Nanobody design against ClpS from Corynebacterium efficiens

Target, the ATP-dependent Clp protease adapter protein ClpS: MCSSPSAPTAEPDVEMDVHTVSSENLPWLCIVWDDPVNLMSYVTYVFQTVLGYSRKRANELMMQVHTEGKAVVSSGEKDKVEGDVKKLHVAGLWATMQQAG

Starting nanobody (VHH): EVQLVESGGGLVQPGGSLRLSCAASGFTYFSLRDYWVRQAPGKGLEWVSEINWDGSYKKYPDSVKGRFTISRDNAKNTLYLQMNSLRPEDTAVYYCAKLVLDDYLTPKEYRGQGTLVTVSS

Structure prediction before any mutation:
């Protein structure tokens, strides 16, 4: 039998303890920002060659950078994300990192 | 409007198999991780599987390891949980959940309505 009171309009997650994420343990984010000097095709190429994305996914991320000004392109432990940012800087992209939250 | 809709639950005999699906729609921002949780009758929520954003990391508690497999199809925006060798103690409402960044890069958790799995002879 389901113990969850699904009838109320309030979200039932207040009754659960799914604390797989805390503010101290939130992953780091690698963020690429729109940069007018880089061609869209070059950005796609960098996402493929540096971050290992398929062409389709790299294009989607490039379009998000172009249309929304930025995209999160990877996430993980601080050291991993630091490495991603450094690789993107070497490739000439504007990248930053911050912890989620 | 974002939505998570679970399906595939039902009644199965011990030793049987079920595949749960979770269809996601309306999500535009980066998803940090997807996961399944369950709530057995009279119990709290139990985490049962997790997959990170690129599928490079999957995690299971010992209670289901070797029997459950999480996967996803990014083309269909669908998360799966393959459940094999089911036991009566796997009886629960299963929820999919998604941890997704908002516009300020703050993680938000979304959870579906759940699908009931009953394992009984």
């Amino acid at each position: 039998m389901c113990s969850s009171p699904s009838a109320p309009t309030a979200e039932p997650d207040v009754e659960m303890d799914v604390h797989t994420v805390s503010s101290e343990n939130l992953p780091w984010l690698c963020i690429v920002w729109d940069d007018p000097v880089n061609l869209m095709s070059y950005v796609t190429y960098v996402f493929q060659t540096v971050l290992g994305y398929s062409r389709k996914r790299a294009n989607e991320l490039m379009m998000q950078v172009h249309t929304e000004g930025k995209a999160v392109v990877s996430s993980g432990e601080k050291d991993k994300v630091e490495g991603d940012v450094k690789k993107l800087h070497v490739a000439g992209l504007w990248a930053t990192m911050q912890q989620a939250g | 409007e974002v939505q998570l809709v679970e399906s595939g639950g039902g009644l199965v005999q011990p030793g049987g198999s079920l595949r749960l699906s979770c269809a996601a729609s309306g999500f535009t921002y980066f998803s940090l991780r997807d996961y399944w949780v369950r709530q057995a009758p009279g119990k709290g929520l139990e985490w049962v599987s997790e997959i990170n954003w690129d599928g490079s990391y999957k995690k299971y508690p010992d209670s289901v390891k070797g029997r459950f497999t999480i996967s996803r199809d990014n083309a269909k925006n669908t998360l799966y949980l393959q459940m094999n060798s089911l036991r009566p103690e796997d009886t629960a409402v299963y929820y999919c959940a998604k941890l997704v960044l908002d516009d300020y890069l703050t993680p938000k958790e979304y959870r579906g309505q759940g699908t009931l799995v009953t394992v009984s002879s």

The site spans several ClpS strands and nearby loops. Binder F30 (CDR1) and W53 (CDR2) sit over target S74 and S75, while L101 and L105 (CDR3) cover the nonpolar target residues L29, I31 and V72. Binder framework residues L45 and R111 meet target M16. Numbering runs sequentially along each chain and follows no antibody scheme.

All structures and binding outcomes here are computed predictions, not measurements. Each design is made from the best so far, called the baseline, and its edit is kept only if it beats that baseline.

1. L32H edits a CDR1 leucine that only grazes target P27, L29, S75 and A100. Predicted affinity falls. The variant has no reliable pose, but a polar histidine may suit this largely nonpolar patch less well than leucine.

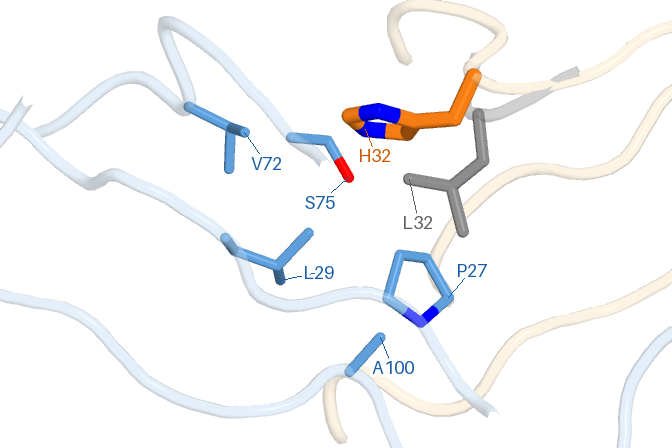
L32H overlaid on the baseline pose, with the old side chain in gray, the new one in orange and target P27, L29, S75 and A100 in blue. Only one of the repeated predictions is pictured each time, with dashes for its possible hydrogen bonds; the text follows the consensus of the predictions, so the two can differ.

2. F30Y adds a hydroxyl to the CDR1 ring that rests on target V72, S74 and S75. The edit is predicted to impair binding. The nanobody cannot be placed with confidence; possibly the hydroxyl would be buried without a hydrogen-bond partner.

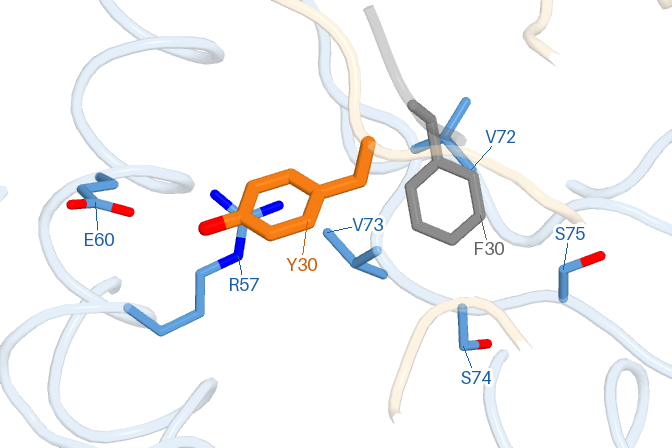
F30Y overlaid on the baseline pose, with target V72, V73, S74 and S75.

3. P107Q replaces a CDR3 proline in marginal contact with target L26 and G101. The modelled interaction gets weaker, and no dependable pose emerges. Because the proline touches so little, the effect may come through the shape of the loop.

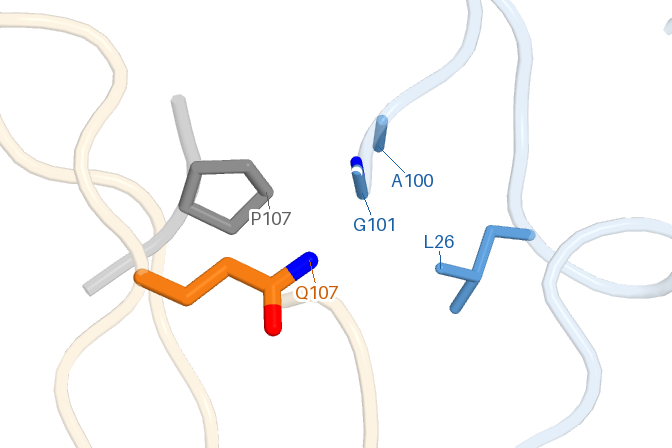
P107Q beside target L26, A100 and G101.

4. W53Y changes the CDR2 tryptophan that lies against target Y53, S74 and S75 and hydrogen-bonds to the S75 backbone. The modelled interface improves, and this design becomes the baseline. The tyrosine still covers target S74 and S75 and hydrogen-bonds to target K80. As the pose shifts, binder L4 meets target A10, binder Y35 meets target V21, and binder E109 forms a backbone-to-backbone hydrogen bond with target D13. Binder L105 leaves target L29 and Q98. The gain may come from a ring with a polar tip that reaches K80, from the wider rearrangement, or from both.

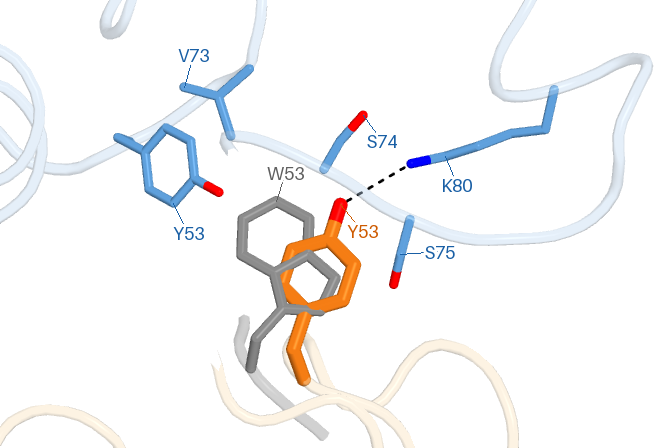
Binder edit W53Y with target Y53, S74, S75 and K80.

5. P107L puts leucine in place of the CDR3 proline, which now rests on target G101. Predicted affinity falls, and the pose is uncertain. In this baseline, the loop may benefit from the backbone restraint that proline supplies.

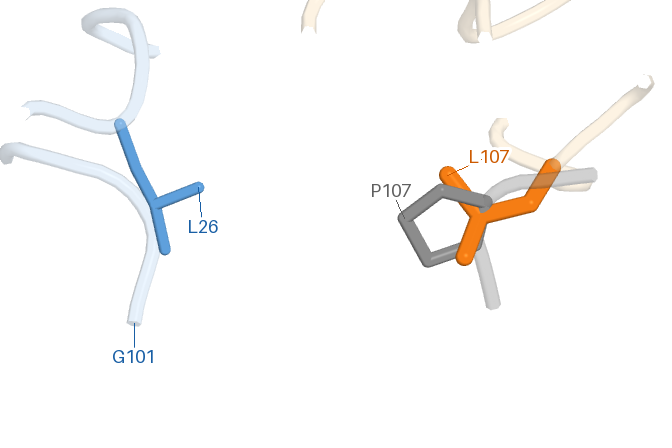
P107L beside target L26 and G101.

6. E109Y replaces the CDR3 glutamate that contacts target M16 and pairs its backbone with that of target D13. The modelled interface deteriorates sharply, leaving no trustworthy pose. Losing the charge or adding a bulky ring could unsettle the fit against the target's N-terminal loop.

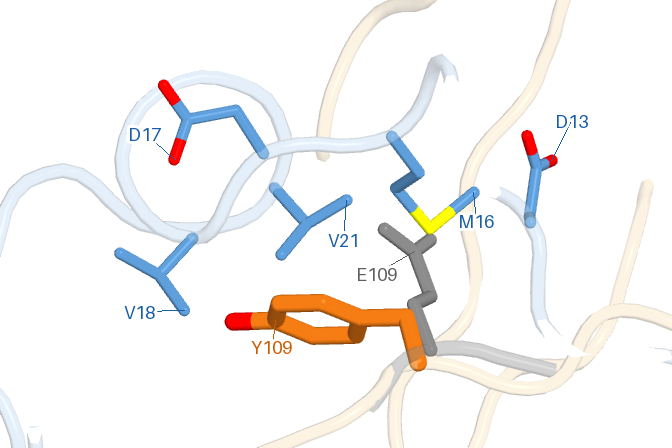
E109Y with target D13, M16 and V21.

7. Y53R exchanges the CDR2 tyrosine that covers target S74 and S75 and bonds to target K80. The edit is predicted to impair binding severely. No pose is reliable, but arginine gives up the aromatic ring and would bring a positive charge near that lysine, and either could be costly.

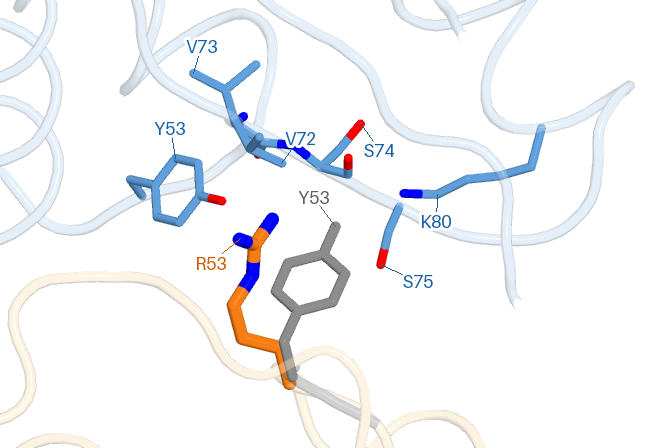
Binder edit Y53R overlaid on the baseline pose, with target S74, S75 and K80.

8. E50G removes a CDR2 side chain that has no consistent contact with the target. The modelled interaction gets much weaker, with no settled pose. Contacts do not explain this; glycine may loosen the structure supporting the binding loops.

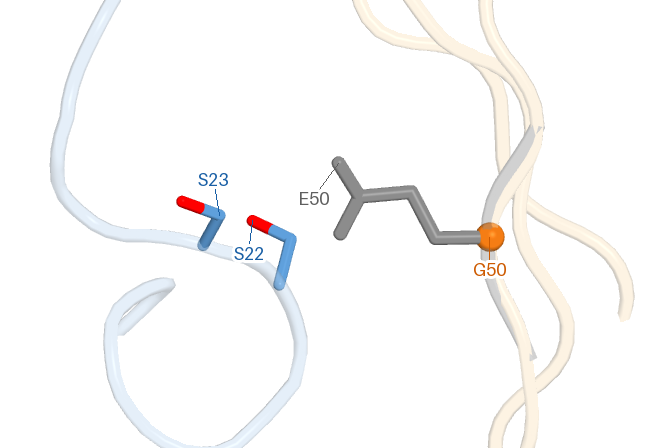
E50G overlaid on the baseline pose, with target S22 and S23.

9. L105I swaps the CDR3 leucine lying against target I31 and K70 for its isomer. Predicted affinity falls steeply, and the variant cannot be placed reliably. The two side chains are similarly nonpolar, so isoleucine's branch next to the backbone is a likely cause.

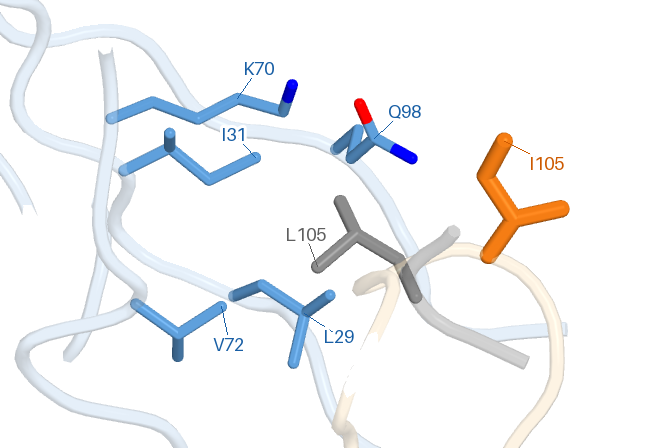
L105I with target L29, I31, K70 and V72.

10. F30Y is now made on the W53Y baseline, where the phenylalanine spans target V72, V73, S74 and S75. The modelled interface deteriorates markedly, again without a dependable pose. Losses on both backgrounds suggest that this spot accommodates a plain ring better than a hydroxylated one.

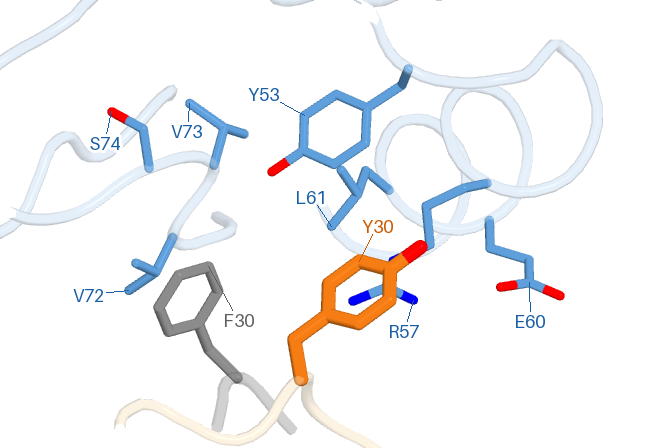
F30Y overlaid on the baseline pose, with target R57, E60, L61, V72, V73 and S74.

11. D103R reverses the charge of a CDR3 residue whose backbone hydrogen-bonds to target K70. Predicted affinity rises, and the baseline becomes W53Y+D103R. The bond to K70 persists in a shifted pose, although binder L4 and Y110 leave target A10 and binder E109 loses its bond to target D13. No new contact accounts for the gain. Arginine may be a better electrostatic match than aspartate for nearby target E68.

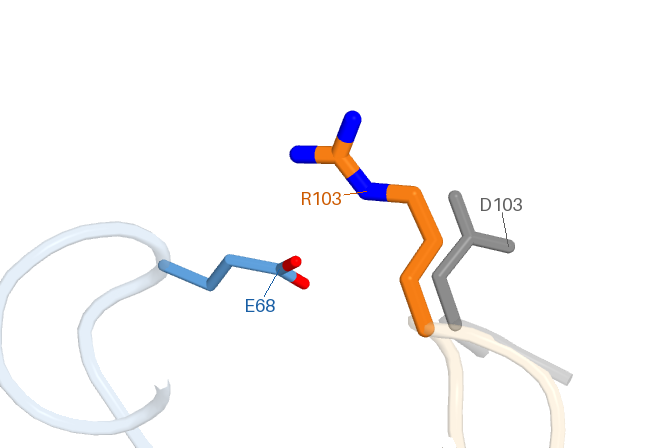
D103R with target E68.

12. P107L is made on W53Y+D103R, where the proline only brushes target L26 and G101. This time the edit is predicted to improve binding, and it joins the baseline. The leucine merely grazes target L26, the pose moves, and binder R33 loses a hydrogen bond to the backbone of target N25. These contacts do not explain the gain. The contrast with design 5 suggests that D103R changes which CDR3 shapes fit.

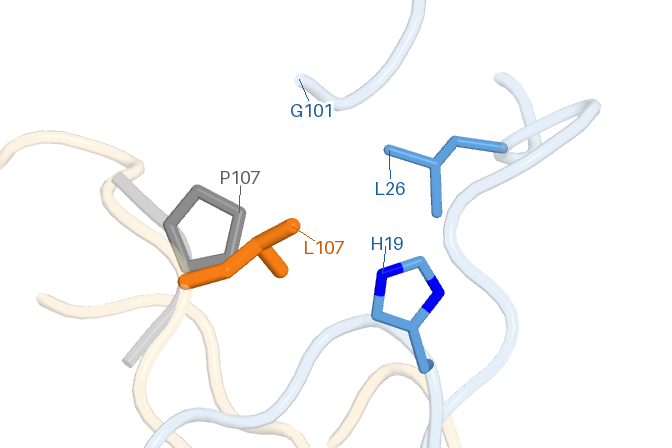
P107L with target H19, L26 and G101.

13. L32H revisits the CDR1 leucine, which now sits against target P27. The modelled interaction gets weaker. Histidine keeps that contact and adds a hydrogen bond to target S75. In the altered pose, binder L105 trades target K70 for target L29, Q98 and a backbone-to-backbone bond with target G101. The new contacts may not repay the cost of taking a polar ring out of water, which would also fit design 1.

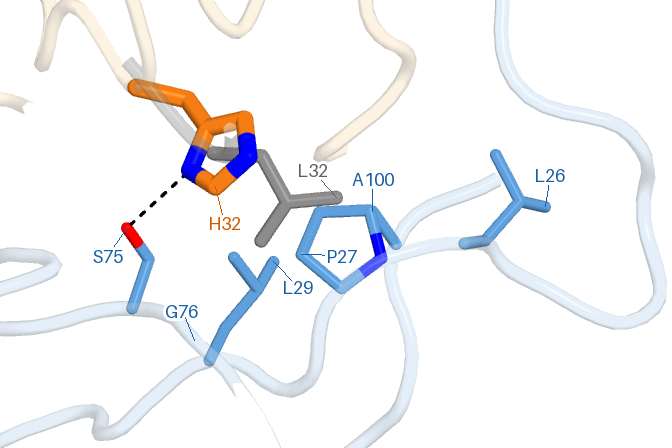
L32H with target P27, L29 and S75.

14. R103G strips the side chain from the CDR3 arginine whose backbone bonds to target K70. Predicted affinity falls a long way. The bond survives a change of pose, so it cannot explain the difference. The positive charge may matter, or glycine may leave the loop too flexible.

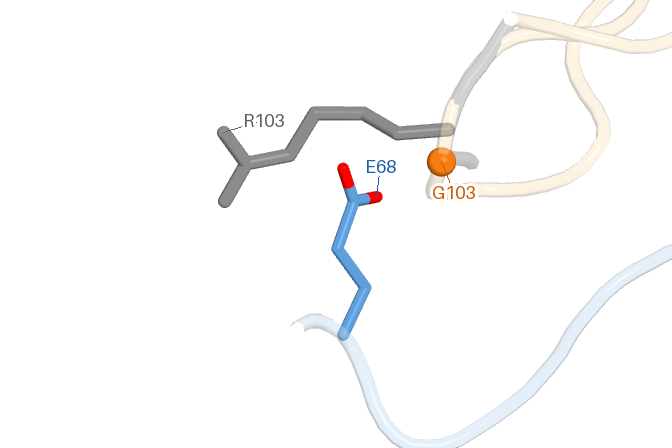
R103G with target E68.

15. L101I moves the branch point of the CDR3 side chain that covers target L29 and V72. The modelled interface deteriorates. Isoleucine keeps both partners, and the pose adjusts to bring binder W47 onto target H19 and binder L105 onto target I31. The contacts give no clear reason for the loss, though leucine's shape may fit the patch more closely.

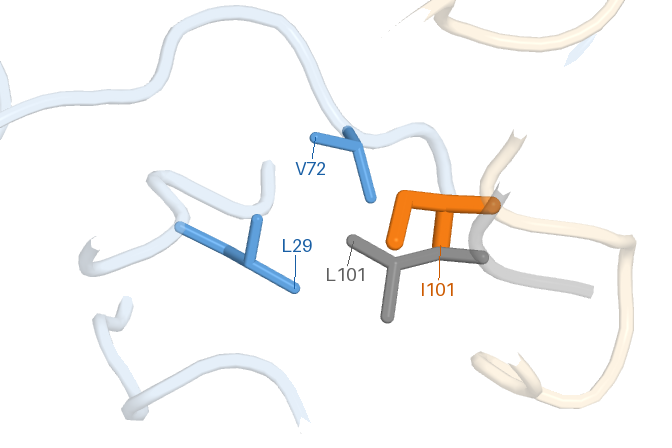
L101I with target L29 and V72.

16. E109S shortens the CDR3 glutamate, now only loosely in touch with target V14, E15, M16 and V21. The edit is predicted to impair binding greatly, and no clear pose results. Since both a large and a small neutral replacement fare badly, glutamate's charge or its role within the nanobody probably matters more than bulk.

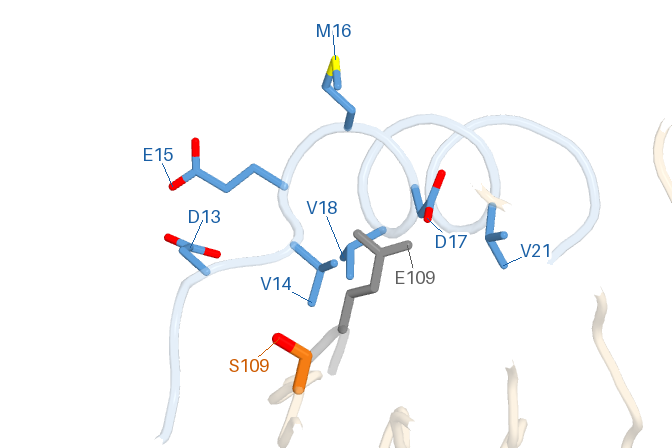
E109S with target V14, E15, M16 and V21.

17. L105Y places an aromatic ring where the CDR3 leucine leans on target K70. The modelled interaction gets far weaker. Tyrosine reaches target L29, I31, K70 and V72, but the pose shifts, binder L101 loses target V72, and binder R103 loses its backbone bond to target K70. The larger ring seems to win its contacts by displacing its neighbours.

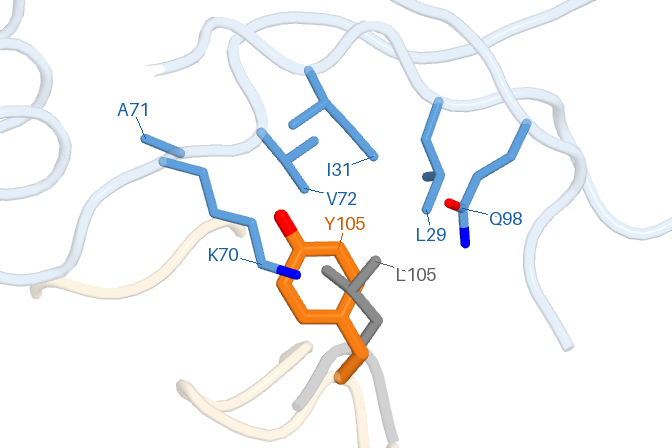
L105Y with target L29, I31, K70 and V72.

18. R33G removes the CDR1 arginine that hydrogen-bonds to the backbone of target S22. Predicted affinity falls sharply, and the pose is unresolved. Glycine cannot supply that side-chain bond and may also make CDR1 more mobile.

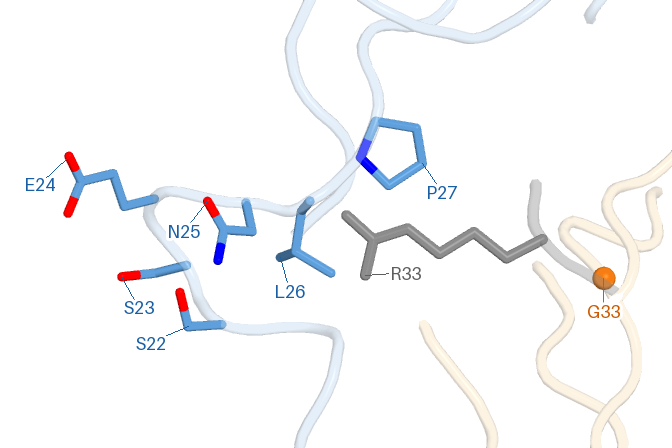
R33G with target S22, S23, E24 and N25.

19. K108Y replaces a CDR3 lysine with no lasting target contact. The modelled interface deteriorates badly. The tyrosine meets target T9, but in the shifted pose binder Y29 loses its packing and hydrogen bond with target E68, and binder L101 comes off target V72. A contact at the edge appears to come at the expense of more useful ones.

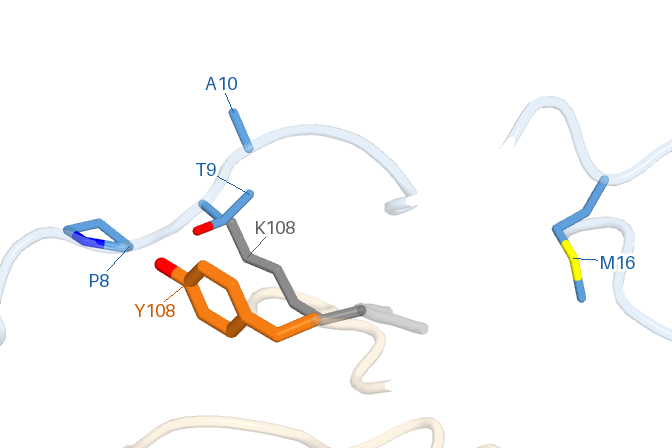
K108Y with target P8, T9, A10 and M16.

The best design overall is design 12, W53Y+D103R+P107L. Its predicted binding is far better than that of the starting nanobody, and its interface is modelled with moderate confidence.

Final sequence: EVQLVESGGGLVQPGGSLRLSCAASGFTYFSLRDYWVRQAPGKGLEWVSEINYDGSYKKYPDSVKGRFTISRDNAKNTLYLQMNSLRPEDTAVYYCAKLVLDRYLTLKEYRGQGTLVTVSS

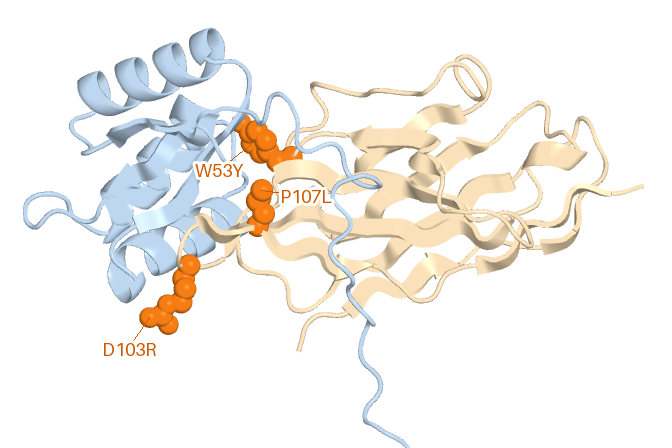
The whole final complex, with ClpS in pale blue, the nanobody in pale orange and the side chains of W53Y+D103R+P107L as orange spheres.

Against ClpS, the predictions favor aromatic side chains over the target strand from V72 to S75: phenylalanine at binder position 30, and tyrosine at 53, where it also reaches target K80. They favor leucine at binder positions 32, 101 and 105, facing target P27, the L29 and V72 patch, and K70 respectively. Arginine is preferred at binder 33, which bonds to the backbone of target S22, and at binder 103, near target E68. Binder Y29 on target Q64 and E68, binder Y35 on target V21, and a bond from the backbone of binder T28 to target R57 complete the modelled interface, although no edit tests them.

The predictions disfavor a hydroxyl on binder F30, histidine at 32, arginine at 53, isoleucine at 101 or 105, and tyrosine at 105 or 108. They also disfavor glycine at binder 33, 50 or 103, and they support keeping binder E50 and E109 despite their sparse contacts. Leucine at binder 107 is favored only once D103R is present, so an edit can be worth retesting after a nearby change. Added contacts alone are a poor guide to predicted affinity here, especially when they disturb the hold on target E68, K70 and V72.